Scientist: The target is the prophage CP4-57 integrase from Erwiniaceae, possibly just one domain of it: MARQTKPLNNTEVKNAKVAGRALVLYDGDALELQVTPGGSKLWRFRYYKPFTRKRAMISFGSYPSVSLSEPRQNRESARALLSKDVNPQEH

The starting design is a 90-residue minibinder: DGSRLEMKFYIRKGEDRPALVVTYFIEDKNGDSVLGIHYFDFDEYTADEAADEMRDILEDALEEYGQSTSYIDDYLDEVKDAFEEYKAEQ

Folding the sequences together gives this model.
């Protein structure tokens, strides 16, 4: 059962920082912002592959080149494919 | 020696600003996998900056799968070469 969290806002994304350790912020519905020790902010969507149930991830790009709204759209597209048992990595 | 990194390059065209598009795919022996798609606008990045960001991206992805990062320098050189080549075509 997926746990719903409070969605991110632009200020939280802009101000996210790490102090020597990776930080993960959650937008909900499997979309996360990974802040690496190097300072990159990566949009990531995690899921399990249909049928095989192997772990999968798609990186939708980096903040700020990719704003918060784009990965949300990409998440919704990926979730729609998953609801039809289609692996978004293969689409 | 399991699955290894696959990387591809192309140009983003259309109404958006032109950019190098870098895609990468990593799959381990267990069938777990990552697909990444990243954009580097030619007027916002240097080749070195694009490679530096790709290093950070690839190290993060490979470390999550418990894989060595010792071999990525050649891929980062490819990022720089592709960036310079495609930028010159603009």
């Amino acid at each position: 059962m997926a746990r719903q969290t409070k969605p991110l806002n632009n200020t939280e994304v802009k101000n996210a920082k790490v102090a020597g350790r990776a930080l993960v912020l959650y937008d909900g519905d499997a979309l996360e912002l990974q802040v690496t020790p190097g300072g990159s902010k990566l949009w990531r969507f995690r899921y399990y592959k249909p049928f095989t149930r192997k772990r999968a991830m798609i990186s939708f790009g980096s903040y700020p080149s990719v704003s918060l709204s784009e990965p949300r759209q990409n998440r919704e597209s990926a979730r729609a494919l998953l609801s039809k048992d289609v692996n978004p990595q293969e689409h | 020696d399991g699955s290894r990194l696959e990387m591809k390059f192309y140009i983003r065209k259309g109404e958006d600003r032109p950019a190098l598009v870098v895609t990468y795919f990593i799959e381990d022996k267990n069938g777990d996998s990552v697909l990444g798609i990243h954009y580097f606008d030619f007027d916002e990045y240097t080749a070195d900056e694009a490679a530096d960001e790709m290093r950070d991206i690839l190290e993060d992805a490979l470390e999550e799968y418990g894989q060595s990062t010792s071999y990525i320098d050649d891929y980062l050189d490819e990022v720089k070469d592709a960036f310079e080549e495609y930028k010159a075509e603009q």

How does it sit on the target?

Colleague: The structures and outcomes here are all computed predictions, and none is an experimental measurement. The binder's third strand pairs with a target strand, with binder Ser33, Leu35 and Ile37 making backbone hydrogen bonds to target Arg55, Met57, Ser59 and Gly61. Alongside, the binder's first helix rests Ile57 on target Leu42 and presents the acidic Glu53, Asp56, Asp60 and Glu64 to polar and basic target residues.

Scientist: In the first trial, does the binder substitution S33I help, hurt or make no difference?

Colleague: It is predicted to hurt badly, so Ser33 stays. Besides pairing strands, that serine hydrogen-bonds to target Lys49 and Gln89. With isoleucine, the binder can't be placed reliably. A branched side chain without a hydroxyl probably fits this polar spot poorly.

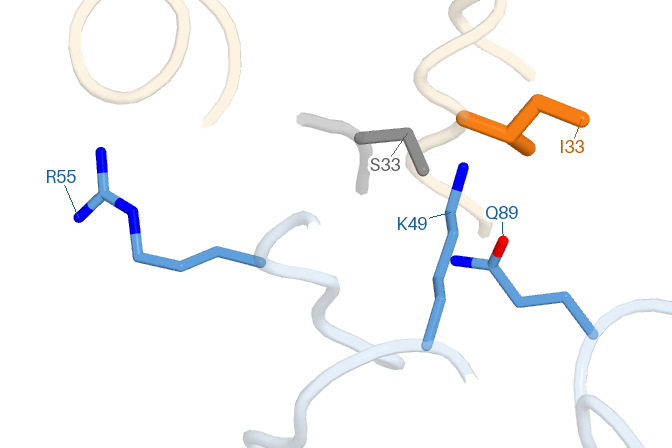
S33I, with the old side chain in gray, the new one in orange, and target Lys49, Arg55 and Gln89 in blue. The close-ups each come from a single predicted structure, whose polar contacts are dashed; some don't hold up in repeat predictions, and the text doesn't count them.

Scientist: Assume P18V and H38N go in together. Is binding predicted to drop?

Colleague: No, it's predicted to rise, and this becomes the best design so far. Binder position 18 has no stable contact either way. Binder His38 hydrogen-bonds to target Ser59 and Ser62 and lies against Gly61, whereas asparagine only grazes Gly61. Binder Asp56 also stops packing against target Ser40. These losses don't explain the gain, and neither substitution can be credited alone.

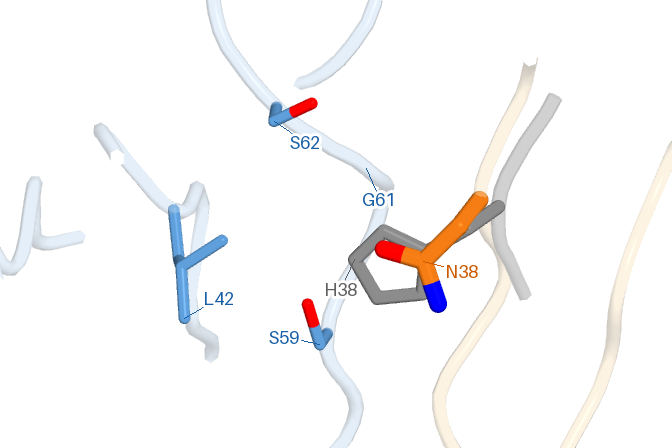
H38N with target Leu42, Ser59, Gly61 and Ser62.

Scientist: Where does S33E stand relative to that new design?

Colleague: Far behind in predicted binding, and it is dropped. Glutamate might seem a good partner for target Lys49, but no dependable pose emerges. I infer that its length disrupts the close hydrogen bonding that serine allows.

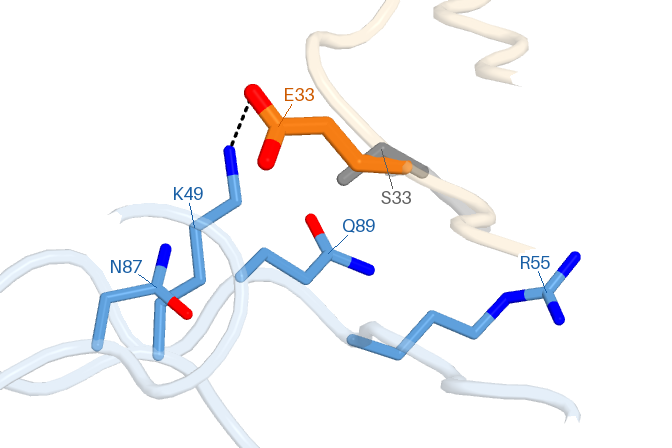
S33E with target Lys49, Arg55, Asn87 and Gln89.

Scientist: How would you rate R12Q together with G36R?

Colleague: The pair is predicted to hurt severely, and neither is kept. Binder Arg12 forms a salt bridge with target Glu70, and binder Gly36, in the pairing strand, brushes target Ser59. The variant's placement is uncertain. Losing the charge pair, crowding the strand, or both could be responsible.

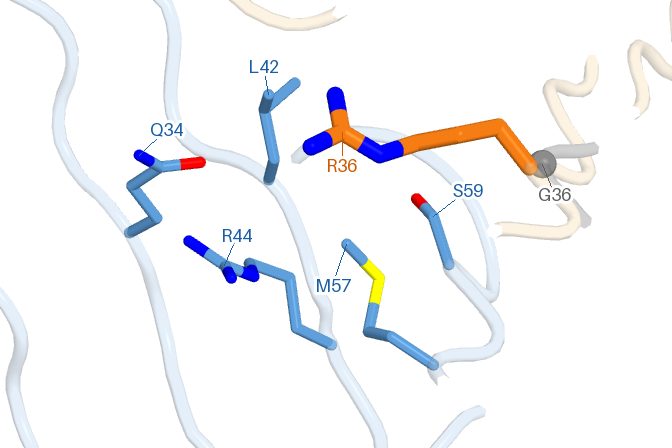
G36R with target Gln34, Leu42, Arg44, Met57 and Ser59.

Scientist: Suppose Y24N and S33Q are introduced. Does predicted binding fall?

Colleague: Yes, steeply, so both are discarded. Binder Tyr24 only skims target Ser59, while binder Ser33 bonds to target Lys49 and Gln89. The variant has no convincing pose. That resembles the earlier Ser33 replacements, though Y24N may contribute.

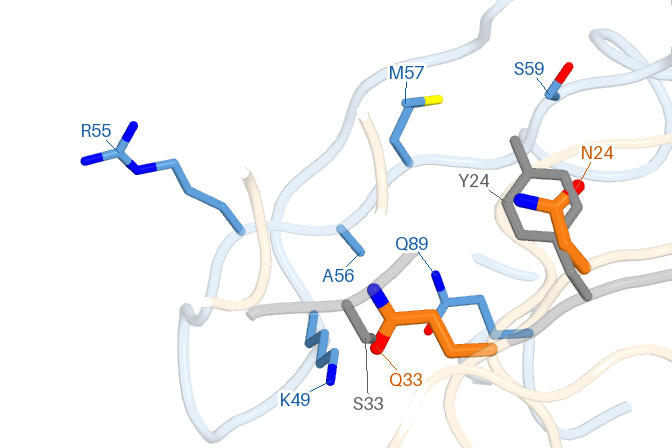
S33Q and Y24N laid onto the earlier design's pose, with target Lys49, Arg55, Met57, Ser59 and Gln89.

Scientist: How does F40L compare with the best design so far?

Colleague: It's predicted to be about level, and Phe40 stays. Neither side chain holds a contact with the target. Elsewhere, binder Asn38 takes over from Glu53 in bonding to target Ser62. Target Ser40 gains a hydrogen bond from binder Glu53, while its backbone loses one from binder Asp56. These exchanges may cancel out.

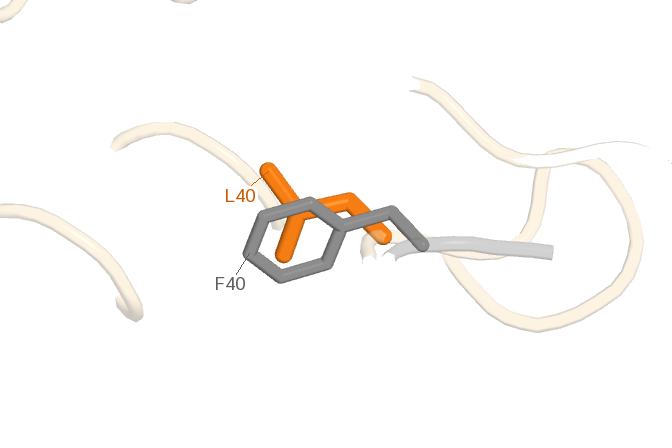
F40L, with no target residue near enough to draw.

Scientist: Is L35E helpful, harmful or neutral?

Colleague: Harmful, by the prediction, so Leu35 remains. Glutamate keeps the backbone bonds to target Met57 and Ser59 and still lies against Gln89. Binder Asn38 gains a bond to target Ser62 and binder Asp56 loses its bond to the target Ser40 backbone, but both shifts also accompany the neutral F40L. A likelier cost is partly burying a charge where leucine fits comfortably.

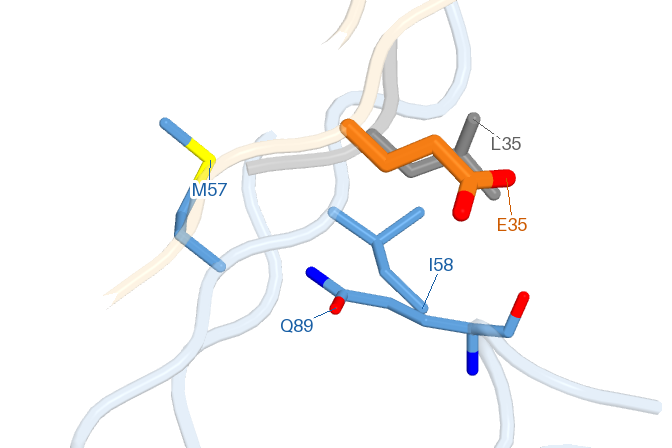
L35E with target Met57, Ile58 and Gln89.

Scientist: With G2P, is binding expected to weaken?

Colleague: No, it's expected to strengthen, and Pro2 joins Val18 and Asn38 in the best design so far. This binder loop position has no lasting target contact before or after, so contacts offer no explanation. Proline restricts backbone motion and might steady the binder, but that is conjecture.

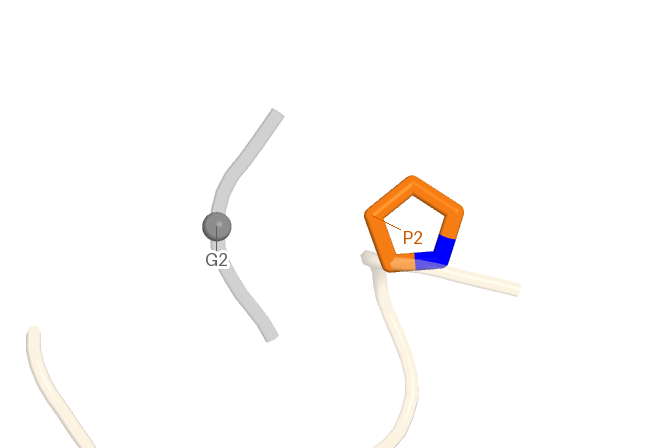
G2P, with the old binder laid onto the new pose and no target residue close enough to show.

Scientist: Where does S33K fall against that design?

Colleague: Far behind in the predictions, and it isn't kept. Serine's bonds to target Lys49 and Gln89 give way to a complex that can't be modelled with confidence. Repulsion from target Lys49 or Arg55 is possible, but hydrophobic, acidic and basic replacements all fare badly, which points to size as the shared problem.

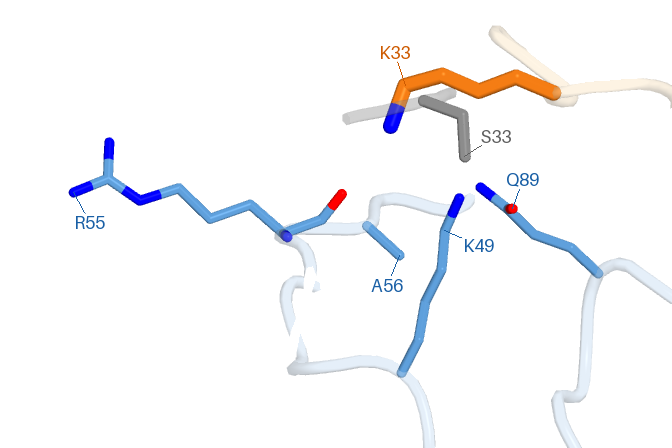
S33K laid onto the earlier design's pose, with target Lys49, Arg55, Ala56 and Gln89.

Scientist: What's the verdict on F25S with Y45N?

Colleague: They hurt predicted binding and are left out. Binder Phe25 loses its light touch on target Gln89, binder Tyr45 loses its hydrogen bond to target Ser65, and the salt bridge from binder Glu27 to target Lys49 goes too. Removing two aromatic rings might also loosen the binder's fold. Their effects can't be separated.

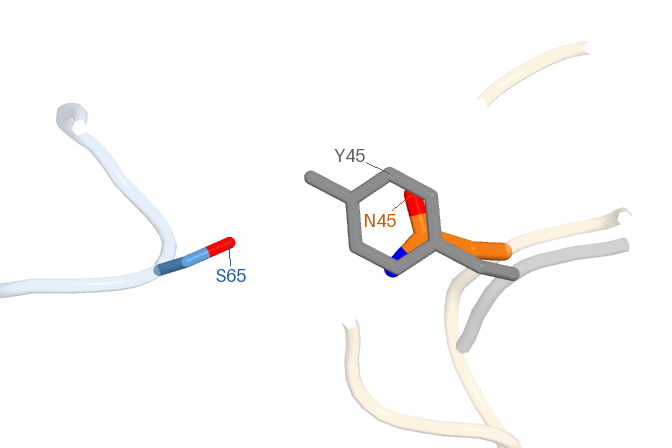
Y45N with target Ser65.

Scientist: Assume E64D is made. Is binding predicted to drop?

Colleague: No, it's predicted to stay about level, and Glu64 is retained. Glutamate reaches from the binder helix to form salt bridges with target Arg44 and Arg46, while the shorter aspartate only grazes target Arg21 and Arg44. Those bridges apparently add little, perhaps because water competes for the charges.

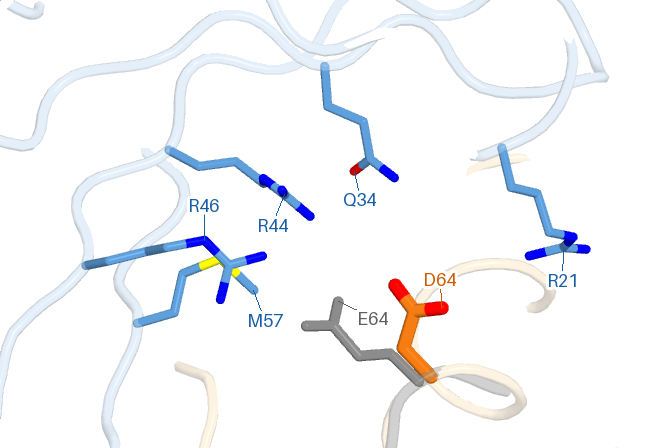
E64D with target Arg21, Gln34, Arg44, Arg46 and Met57.

Scientist: Where does D60N stand?

Colleague: Ahead in predicted binding, so it is added to the best design so far. Asparagine keeps the hydrogen bond to target Gln34 and the packing against Thr36, but gives up the salt bridge to target Arg44. Binder Tyr65 also settles against target Met57. That new packing may help, and a neutral amide may cost less to shield from water.

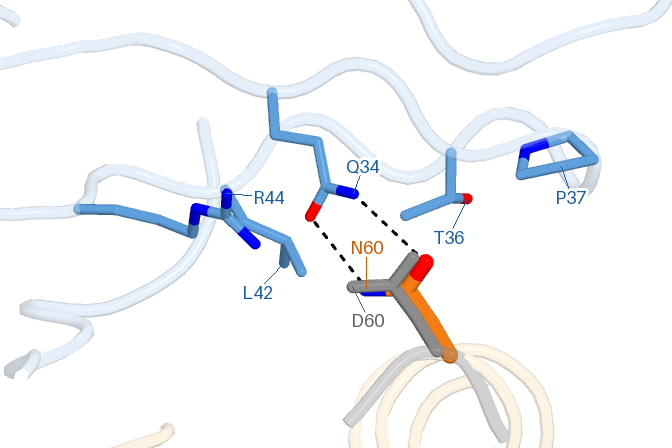
D60N with target Gln34, Thr36, Pro37, Leu42 and Arg44.

Scientist: Does D32Y help, hurt or do neither?

Colleague: It is predicted to hurt greatly and is rejected. Binder Asp32, early in the pairing strand, lies against target Arg55 and hydrogen-bonds to its backbone. With tyrosine there is no trustworthy pose, so I can only suggest that the ring is too bulky there.

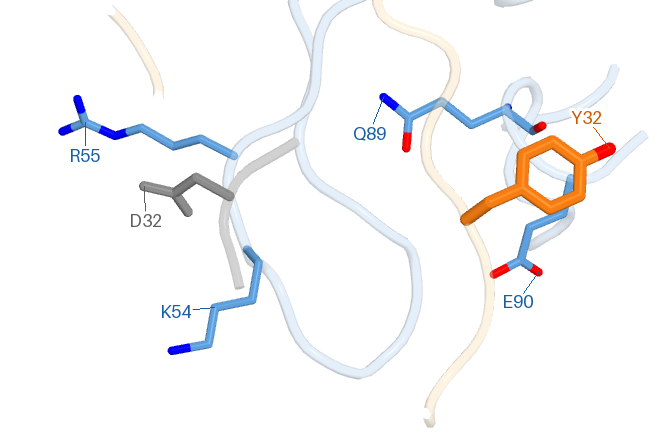
D32Y laid onto the earlier design's pose, with target Lys54, Arg55, Gln89 and Glu90.

Scientist: If Y39E is introduced, does predicted binding suffer?

Colleague: No, it stays much the same, and Tyr39 remains. Glutamate loses the ring's packing against target Val66, and binder Arg12 loses its salt bridge to target Glu70, while binder Tyr45 gains a hydrogen bond to target Ser65. Either the lost contacts matter little or the new one compensates.

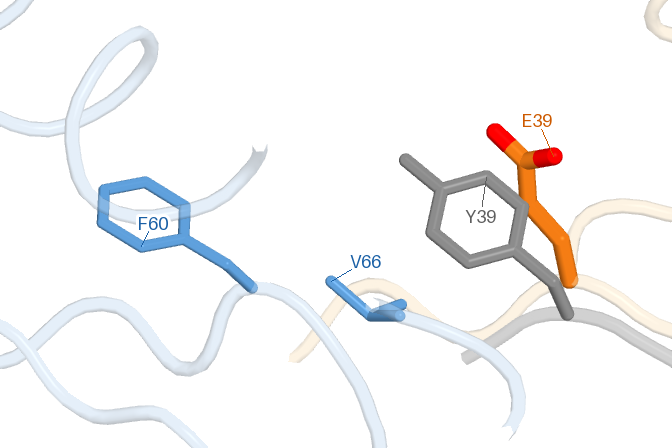
Y39E with target Phe60 and Val66.

Scientist: How does D32E with V34A compare with the best design so far?

Colleague: Roughly level, as computed, so neither is adopted. Binder Glu32 still rests on target Arg55 but lacks the bond to its backbone. Binder Val34 packs against target Met57, whereas alanine just brushes it and Gln89. Binder Glu64 also loses its bridge to target Arg46, and binder Tyr65 leaves target Met57. These contacts seem dispensable, at least in this combination.

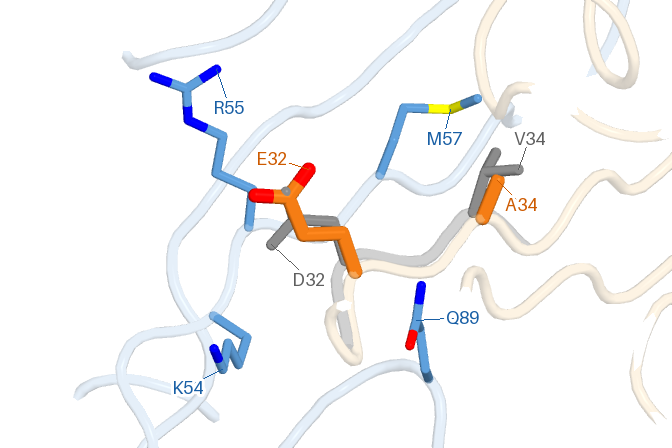
D32E and V34A with target Lys54, Arg55, Met57 and Gln89.

Scientist: How do you rate D56Y?

Colleague: It hurts predicted binding, so Asp56 stays. The aspartate hydrogen-bonds to target Thr36 and to both the side chain and backbone of Ser40, and sits against Gly38. Tyrosine holds no stable contact. Binder Glu53 and Tyr65 also let go of target Ser62 and Met57, respectively. A compact acceptor probably suits this turn of the target better than a large ring.

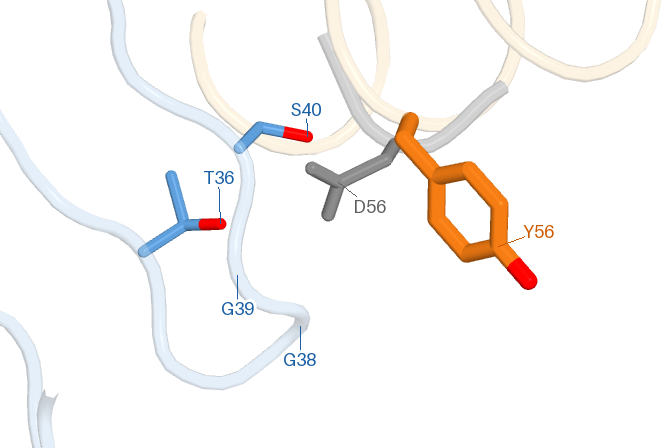
D56Y with target Thr36, Gly38, Gly39 and Ser40.

Scientist: Suppose D32N goes in. Is a drop in binding expected?

Colleague: No, it's expected to hold about steady, and the design keeps Asp32. Asparagine preserves both the packing against target Arg55 and the hydrogen bond to its backbone, suggesting that this position doesn't need a negative charge.

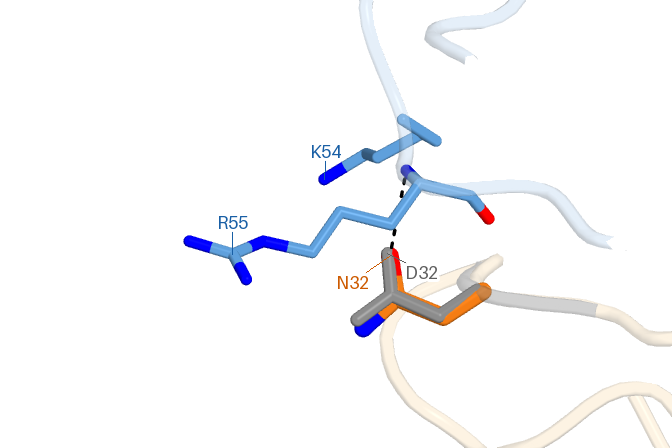
D32N with target Lys54 and Arg55.

Scientist: Where does D32P with D56T stand?

Colleague: Far behind in predicted binding, and both are dropped. The binder's aspartates engage target Arg55 at one site and Thr36, Gly38 and Ser40 at the other, but the variant can't be positioned with any certainty. Proline could distort the pairing strand, and branched threonine could suit the helix poorly. This trial doesn't distinguish them.

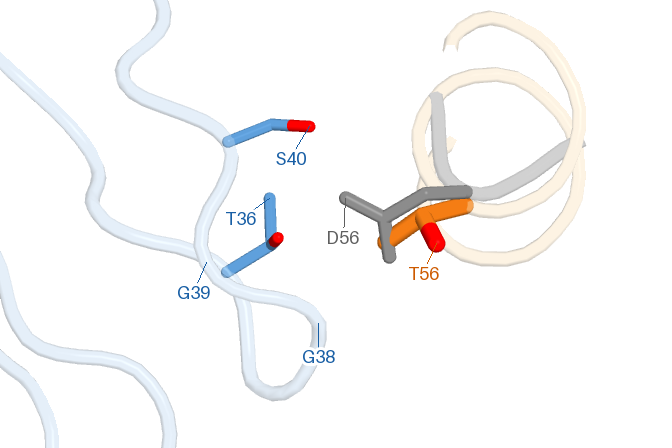
D56T laid onto the earlier design's pose, with target Thr36, Gly38, Gly39 and Ser40.

Scientist: Which design is best overall?

Colleague: The one carrying G2P, P18V, H38N and D60N, which is predicted to bind far better than the start and has a confidently modelled interface: DPSRLEMKFYIRKGEDRVALVVTYFIEDKNGDSVLGINYFDFDEYTADEAADEMRDILENALEEYGQSTSYIDDYLDEVKDAFEEYKAEQ

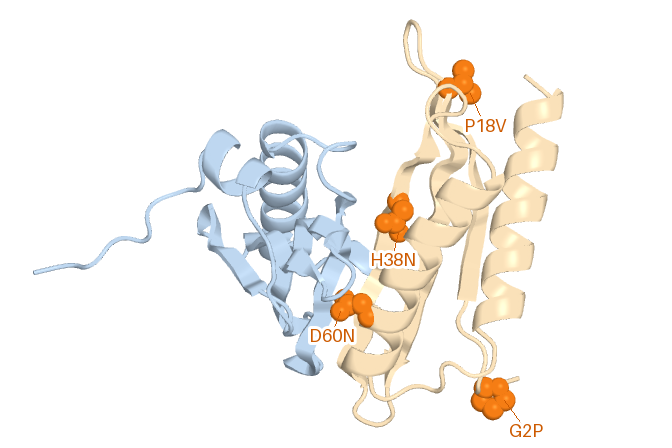
The whole final complex, with the target in pale blue, the binder in pale orange and the side chains that differ from the start as orange spheres.

Scientist: What does this target want from a binder?

Colleague: The predictions favor a strand that pairs with target Arg55 through Gly61, using the backbone of binder positions 33, 35 and 37. They favor small, polar serine at 33, beside target Lys49 and Gln89, and hydrophobic leucine over glutamate at 35. Binder position 32 accepts aspartate or asparagine against target Arg55.

On the binder helix, they favor aspartate at 56 for target Thr36 and Ser40, and neutral asparagine at 60 for target Gln34. The salt bridges from binder Glu64 and the packing of binder Tyr39 appear negotiable. Binder Pro2 and the pairing of Val18 with Asn38 are also favored, for reasons the contacts don't reveal.

The predictions argue against larger side chains at binder position 33, an acid at 35 and bulky rings at 32 or 56. They also disfavor R12Q with G36R, F25S with Y45N, and D32P with D56T, though each of those is judged only as a pair.